# A nanobody against the helical face of a DjlA-like domain

An aspartate on one of the target's helices lies where two loops of the starting nanobody meet, taking hydrogen bonds from CDR1 and a salt bridge from CDR3. Around it, other acidic side chains alternate with hydrophobic ones. The target is the co-chaperone DjlA N-terminal domain-containing protein of a Marinimicrobia bacterium. All structures and binding outcomes here are computer predictions, not measurements.

Target sequence: MKSNNNSEIIAATKILLSISNVDGNIDKNERNIINVILHDFFEISIDNANKITTNALIEFNKYSDIYDDSKTLNKVFSYQDKIDFICCCFEVAISDKNLHYLENHFIKKIAYTLNIDSEDLINAKKEISSYLD

Starting nanobody: QVQLQESGGGLVQAGGSLRLSCAASGTIGSIRYAGWYRQAPGKERELVAGITSSGSTNYADSVKSRFTISRDNAKNTVYLQMNSLKPEDTAVYYCAARFRILILDLYWGQGTQVTVSS

In silico complex, binder last:
Amino acid sequence: MKSNNNSEIIAATKILLSISNVDGNIDKNERNIINVILHDFFEISIDNANKITTNALIEFNKYSDIYDDSKTLNKVFSYQDKIDFICCCFEVAISDKNLHYLENHFIKKIAYTLNIDSEDLINAKKEISSYLD
Amino acid sequence: QVQLQESGGGLVQAGGSLRLSCAASGTIGSIRYAGWYRQAPGKERELVAGITSSGSTNYADSVKSRFTISRDNAKNTVYLQMNSLKPEDTAVYYCAARFRILILDLYWGQGTQVTVSS
Repeated sequence: MKSNNNSEIIAATKILLSISNVDGNIDKNERNIINVILHDFFEISIDNANKITTNALIEFNKYSDIYDDSKTLNKVFSYQDKIDFICCCFEVAISDKNLHYLENHFIKKIAYTLNIDSEDLINAKKEISSYLD
Repeated sequence: QVQLQESGGGLVQAGGSLRLSCAASGTIGSIRYAGWYRQAPGKERELVAGITSSGSTNYADSVKSRFTISRDNAKNTVYLQMNSLKPEDTAVYYCAARFRILILDLYWGQGTQVTVSS
């Protein structure tokens, strides 16, 4: 099911921001990548994606409660949506050409909460990591 | 390596039907946007039908109500159901797709021939 419900887009945005905020900074490149992900994944305009990301940043409290946001997504995402989304998480994580261990840890937690099979998580990580060189 | 494999083309009489398939492989990601294009001899390639990840569709005016694009996300496959075929539908039909993995760009299939006889 592909819903344009604002709550699922906000949950996805919070998850992506948490991954990019691993070192306490979310730079312009990472914000641009997140906006493109929201645009493509949820089929919203870049301007709307930027408004959502900006609002989420204003309310951003360095939270680590990925379970609440992941449960919101779990209600509406198909299994393939979950795979696609975890790939997006890895793409945010490698945006500086390195997969930080904390980002990998967060992504594992997200995948677990979304009930993604371990083999599919490994394959997603392997595929996205193959683009580092 | 990402690949798009078209199938289902062939020779059909006017008024007949064909169903084209385009199966994607070589990536764990799903198709974000896919389209069927066609190119008749001596003409430019034109968009016939497109479908988004949400299932929204668009069609060229020349094929509206006769052609239906659809997708099967479990098979990572896009279909074009072509009904009420006319000789002017004769062309090589190409599948093109982008994926939900952002780094993957636009991919094209090799094409499948559709020939509609009078």

Residues are numbered sequentially along each chain, not by an antibody convention. Each round makes one change to the parent sequence, meaning the best design so far.

## CDR3 against the helices

Round 1 changes binder Leu102 to Asp. The leucine rests against target Val36, Ile37 and Asp40, while its backbone hydrogen-bonds to Glu91. Predicted affinity is much lower, and the leucine stays. The variant cannot be placed reliably on the target. A carboxylate is probably ill suited to a spot between hydrophobic side chains and another acid, where it would lose water and meet repulsion.

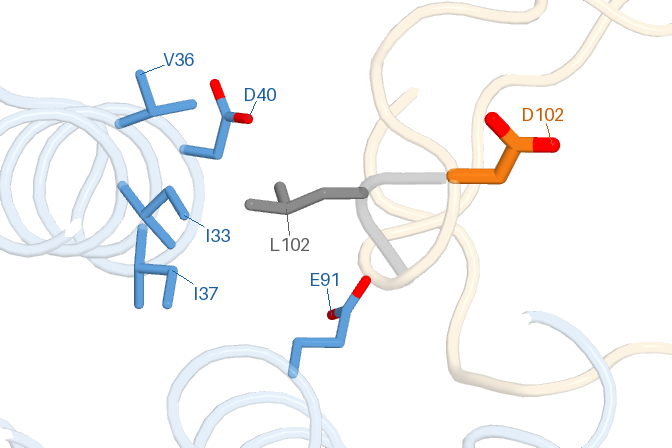
Leu102 to Asp, overlaid on the parent's pose, with the old side chain in gray, the new one in orange and target Ile33, Val36, Ile37, Asp40 and Glu91 in blue. Here and below, any dashes link polar atoms that lie close in one sampled model; the description keeps to bonds found in a majority of the models.

Round 2 changes binder Arg100 to Glu. The arginine forms salt bridges with target Asp81 and Asp84, the aspartate shared with CDR1, and both touches Phe41 and hydrogen-bonds to its backbone. The change is predicted to destabilize the complex severely and is dropped. No dependable pose emerges, but the likely problem is a negative charge facing two aspartates.

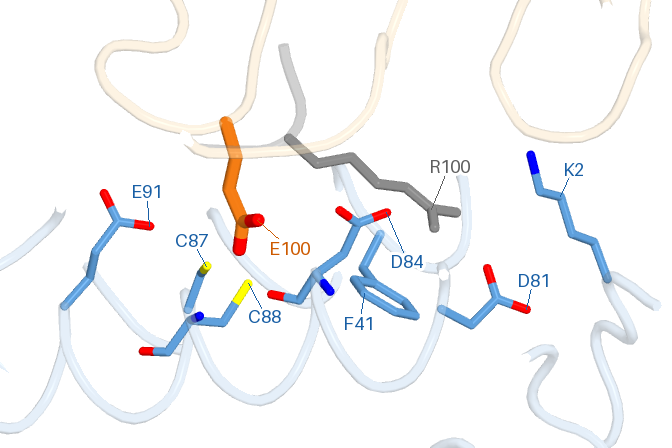
Arg100 to Glu, overlaid on the parent's pose near target Phe41, Asp81, Asp84 and Glu91.

Round 3 changes the same Arg100 to Gly, removing the side chain that reaches target Phe41, Asp81 and Asp84. The result is a large predicted loss, and the parent sequence stands. Again the model finds no clear arrangement. Glycine offers nothing in place of the arginine's contacts, and its backbone freedom may loosen CDR3.

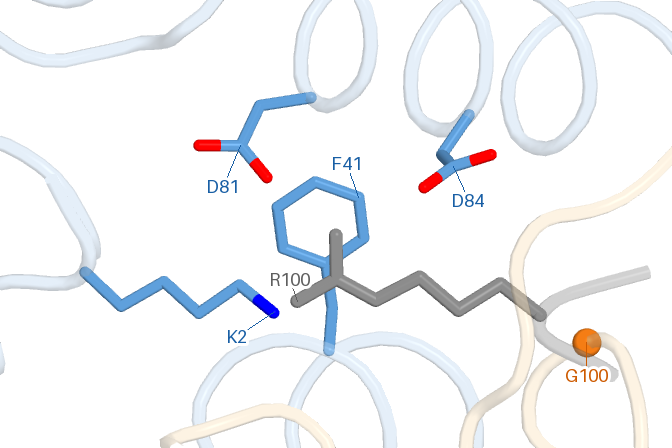
Arg100 to Gly, overlaid on the parent's pose near target Phe41, Asp81 and Asp84.

Round 4 changes binder Leu104, which leans on target Tyr131, to Gln. Predicted binding is reduced, so leucine is retained. The variant's contacts are too uncertain to describe, though a polar amide is plausibly a poorer partner than leucine for a hydrophobic surface.

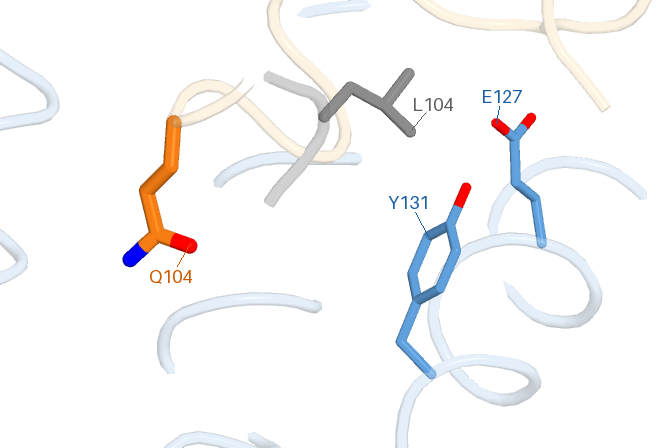
Leu104 to Gln, overlaid on the parent's pose near target Glu127 and Tyr131.

Round 5 changes binder Arg100 to Pro, again replacing the partner of target Phe41, Asp81 and Asp84. Predicted affinity is higher, and this variant becomes the parent sequence. The pose shifts, with the proline ring lying against target Asp84 and Cys87. Binder Arg32 picks up contact with Phe41 and a salt bridge to Asp81, and binder Gln1 reaches Tyr131. In exchange, binder Ser53 loses its backbone hydrogen bond to target Glu43, Leu102 leaves target Val36, and Ile103 leaves target Tyr131.

Proline restricts the backbone where glycine frees it, so it may hold CDR3 in a shape that fits the helices. The salt bridges of Arg100 appear dispensable when another arginine can take over part of the work.

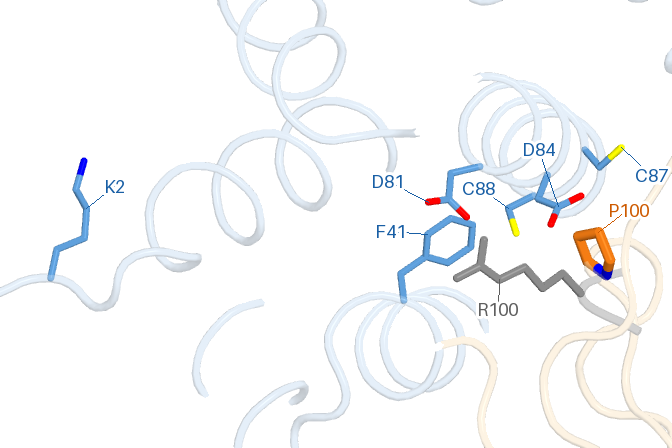
Arg100 to Pro, with target Phe41, Asp81, Asp84, Cys87 and Cys88.

## The flanks: CDR2 and the far end of CDR3

Round 6 changes binder Asp105, which has no consistent contact with the target, to Glu. Predicted binding is essentially unchanged, and Asp105 remains. The glutamate finds no lasting partner either, which would explain why a longer side chain of the same charge matters little.

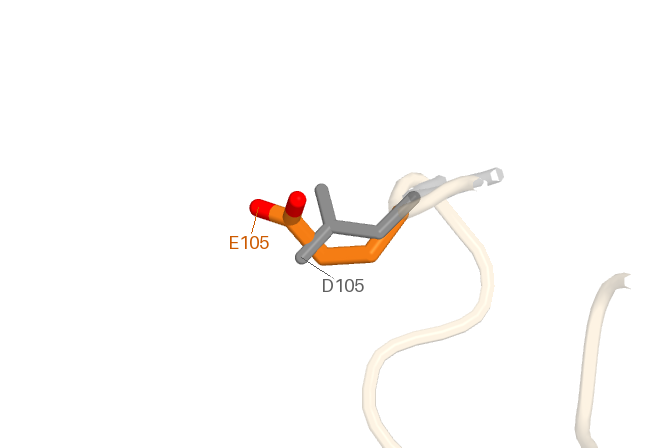
Asp105 to Glu, with no target residue near enough to be shown.

Round 7 changes binder Ser54 to Asp in CDR2. The serine hydrogen-bonds to target Glu43 through both its backbone and its hydroxyl. This change is predicted to impair binding greatly and is discarded. The aspartate sits against Glu43 without those hydrogen bonds, and repulsion between the carboxylates is the likely cause. The disturbance seems to spread: binder Arg32 loses its salt bridge to target Asp81 and binder Ile103 its backbone bond to Glu91, although binder Gln1 gains a bond to the backbone of Ser130.

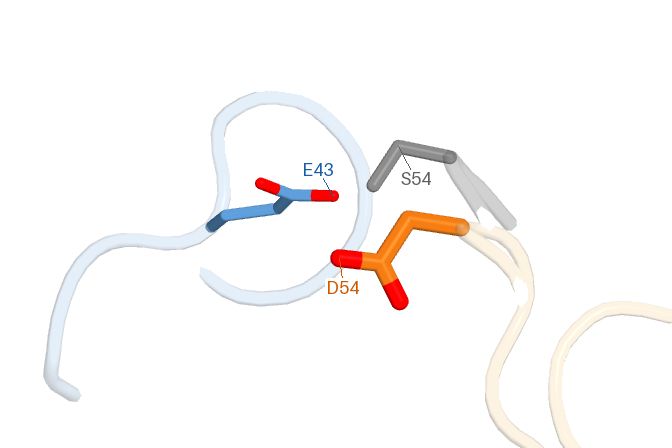
Ser54 to Asp, with target Glu43.

Round 8 changes binder Tyr107, which only grazes target Tyr131, to Asp. Predicted affinity stays about level, and the parent sequence is kept. The aspartate makes no persistent contact, suggesting that a new negative charge is tolerated where it stays clear of the target.

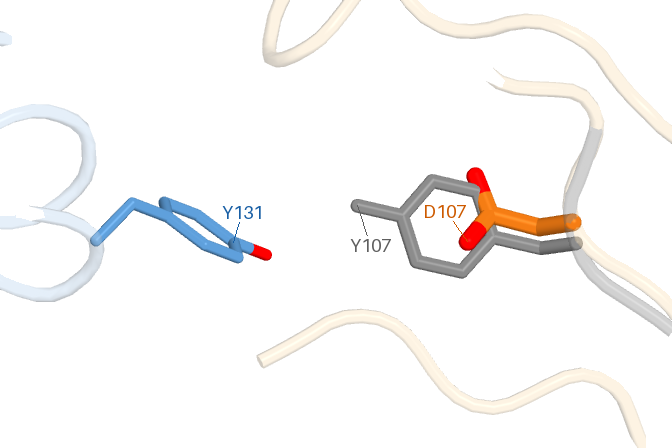
Tyr107 to Asp, with target Tyr131.

## The aspartate cluster and its hydrophobic neighbors

Round 9 changes binder Arg32 to Glu in CDR1. In the parent sequence, this arginine lies along target Asp40 and Phe41 and forms salt bridges with Asp40, Asp81 and Asp84. Predicted binding is sharply reduced, so Arg32 stays. The variant has no trustworthy pose. Reversing the charge presumably turns attraction to the whole cluster into repulsion.

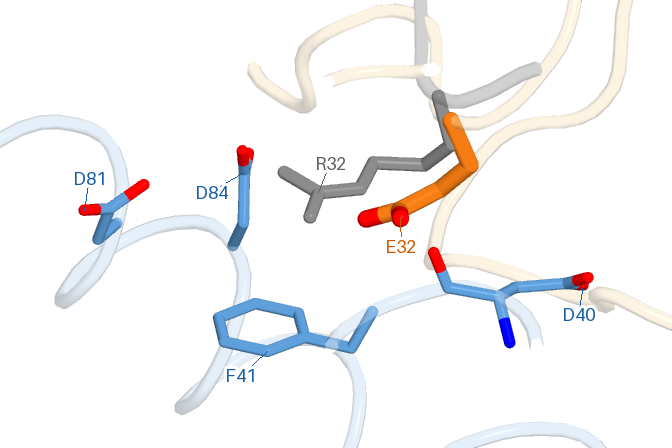
Arg32 to Glu, with target Asp40, Phe41, Asp81 and Asp84.

Round 10 changes binder Ile101 to Asn. The isoleucine nestles among target Cys87, Glu127, Ile128 and Tyr131. A large predicted loss follows, and the change is rejected. The model does not settle on a binding geometry. Asparagine is not much smaller than isoleucine, so the likelier fault is polarity: an amide gives up hydrogen bonds to water that this largely nonpolar patch would struggle to replace.

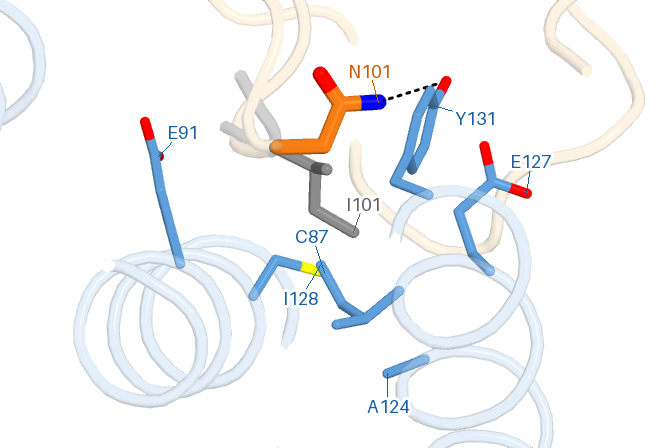
Ile101 to Asn, with target Cys87, Glu127, Ile128 and Tyr131.

Round 11 changes binder Pro100, which contacts target Asp84 and Cys87, to Ile. Predicted affinity is far lower, and proline is retained. The isoleucine touches target Cys88 instead. Binder Leu102 and Ile103 gain contacts with target Glu91 and Tyr131, respectively, but binder Arg32 loses Phe41 and Asp81, and binder Gln1 loses Tyr131. These losses are the very contacts that arrived with proline, which supports the idea that its ring geometry matters more than hydrophobicity alone.

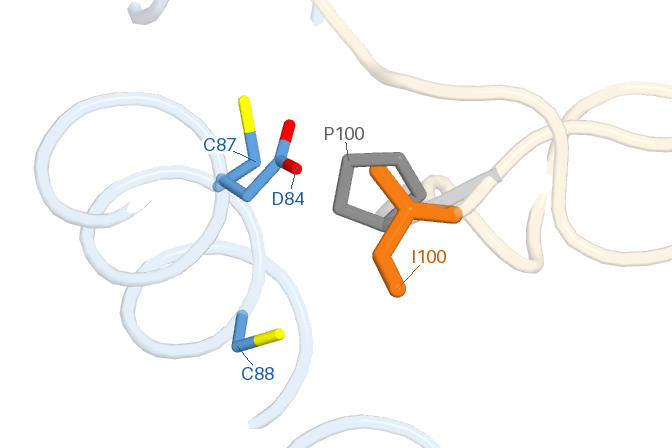
Pro100 to Ile, with target Asp84, Cys87 and Cys88.

Round 12 changes binder Ile28 to His. The isoleucine side chain fits against target Ile83, Asp120 and Ala124, and its backbone hydrogen-bonds to Gln80 and Glu127. The change is predicted to destabilize the complex and is not kept. Histidine preserves the backbone bonds but trades the side-chain contacts for one with target Asn123. Its flat, polar ring probably fills the space between the helices less well than a branched hydrocarbon.

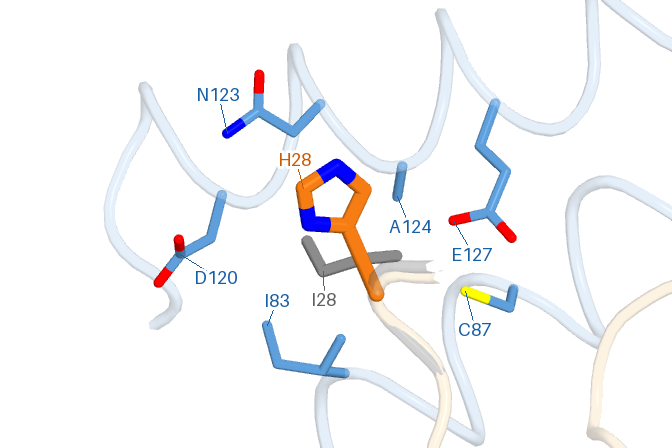
Ile28 to His, with target Ile83, Asp120, Asn123, Ala124 and Glu127.

## Around the center: the Glu43 loop and nearby helical surfaces

Round 13 changes binder Ser54, the hydrogen-bonding partner of target Glu43, to Arg. This is predicted to improve binding, and Arg54 joins Pro100 in the parent sequence. The arginine extends over target Phe42 and Glu43 and hydrogen-bonds to the backbone of Phe41, while binder Ser56 gains a hydrogen bond to Glu43. No salt bridge appears, so the benefit may come from a long side chain covering more surface and from general attraction to an acidic region.

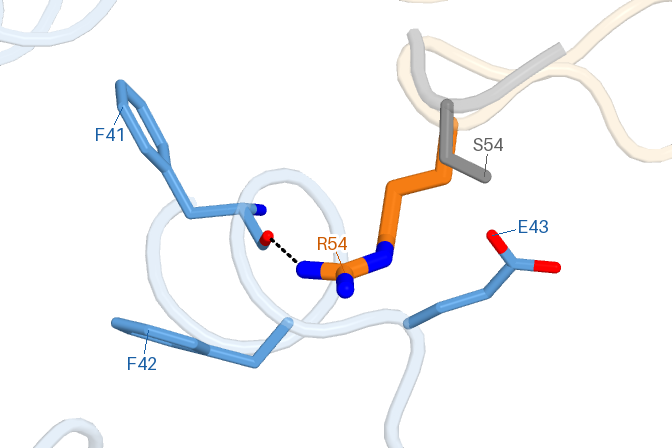
Ser54 to Arg, with target Phe41, Phe42 and Glu43.

Round 14 changes binder Leu104 to Tyr. In the current pose, the leucine sits on target Ile33 and Val36. Predicted affinity is lower, and leucine stays. Tyrosine touches the same residues, and binder Arg54 even adds contact with target Met1 and a backbone hydrogen bond to Glu43. The contacts do not explain the loss, though the larger, rigid ring may fit this aliphatic patch less comfortably.

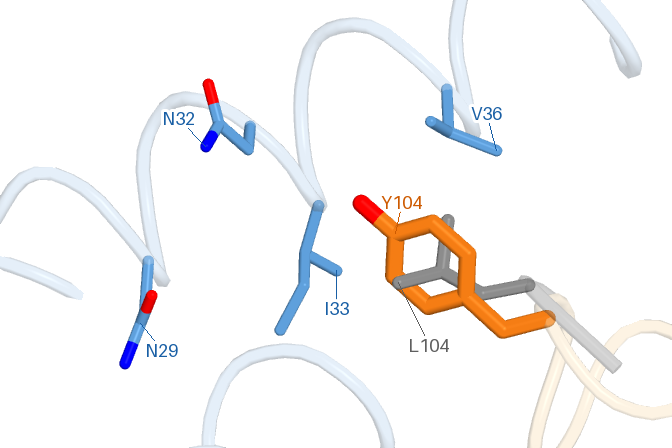
Leu104 to Tyr, with target Asn29, Asn32, Ile33 and Val36.

Round 15 changes binder Ser30 to Gly. The serine touches target Gln80 and hydrogen-bonds to Asp84 through both backbone and side chain. The outcome is a predicted gain, and Gly30 enters the parent sequence. Glycine keeps only the backbone bond. Binder Arg32 now rests against target Asp84, while binder Arg54 loses its bond to the Phe41 backbone. Removing the serine side chain may give Arg32 better access to the aspartate, or let CDR1 adopt a more relaxed turn.

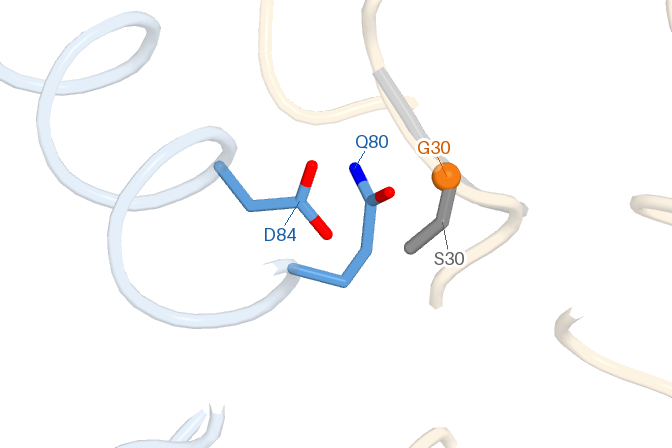
Ser30 to Gly, with target Gln80 and Asp84.

Round 16 changes binder Leu104 to Gln, as in round 4, but with the leucine now facing target Ile33 and Val36. Predicted binding is again reduced, and the change is set aside. Glutamine keeps contact with Val36 but loses Ile33, and binder Arg54 regains its bond to target Phe41 while leaving Phe42. Similar outcomes in two settings suggest that position 104 contributes through hydrophobic contact.

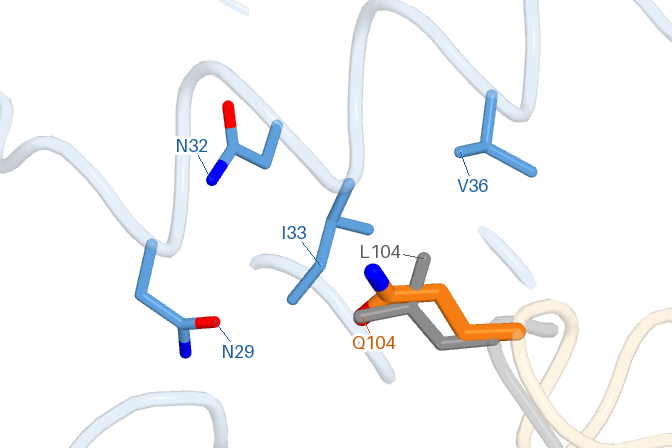
Leu104 to Gln, with target Asn29, Asn32, Ile33 and Val36.

Round 17 changes binder Arg54, which lies across target Phe42 and Glu43, to Lys. Predicted affinity is about the same, and arginine is kept. Lysine touches only Glu43, implying that a long, positively charged side chain matters more here than the particular contact with Phe42.

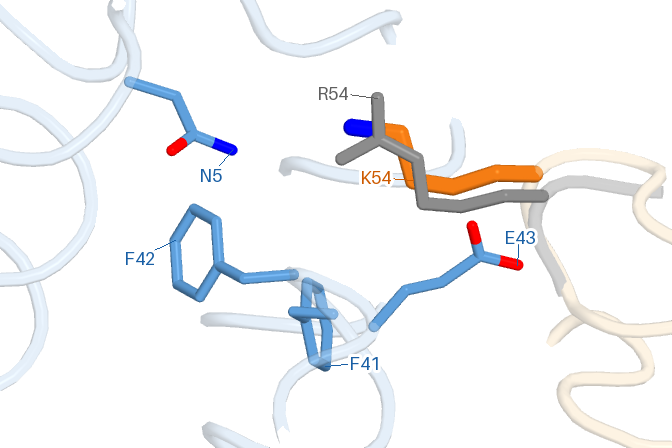
Arg54 to Lys, with target Asn5, Phe41, Phe42 and Glu43.

## The interface as a whole

The best design carries three changes, Ser30 to Gly, Ser54 to Arg and Arg100 to Pro. Its predicted binding is greatly improved over the start, and its interface is modelled with confidence.

Final nanobody: QVQLQESGGGLVQAGGSLRLSCAASGTIGGIRYAGWYRQAPGKERELVAGITSRGSTNYADSVKSRFTISRDNAKNTVYLQMNSLKPEDTAVYYCAARFPILILDLYWGQGTQVTVSS

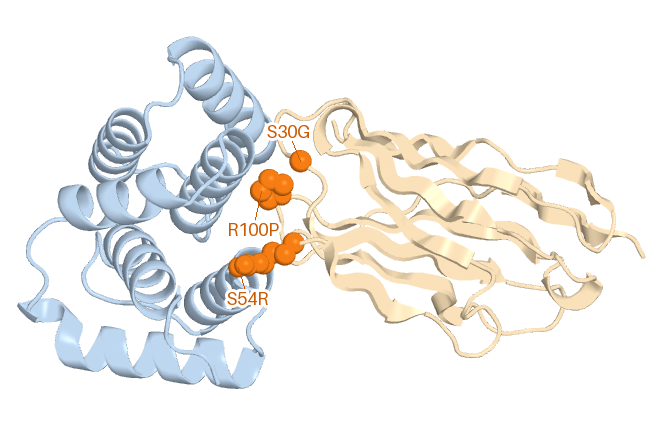
The final complex, with the target in pale blue, the binder in pale orange and the side chains that differ from the start as orange spheres.

The predictions favor a binder that meets the target's acids with well-placed positive charge. Binder Arg32 pairs with target Asp40, Asp81 and Asp84. Arg or Lys suits binder position 54 beside target Glu43, which also accepts hydrogen bonds from binder Thr52 and Ser56.

They also favor aliphatic side chains on the helices. Binder Ile28 covers target Ile83 and Ala124, Ile101 lies on target Cys87 and Tyr131, and Leu104 sits on target Ile33 and Val36. In the final pose, binder Leu102 meets target Tyr131 and binder Ile103 meets Val36 and Ile37, with both backbones bonded to Glu91. Next to target Asp84, compact residues are preferred, Pro at binder position 100 and Gly at 30, probably because they shape the loops and leave room for Arg32.

The predictions argue against acidic residues at binder positions 32, 54, 100 and 102, polar replacements at 28, 101 and 104, Tyr at 104, and Gly or Ile at 100. Positions 105 and 107 lie at or beyond the edge of the interface and appear indifferent to the changes tried.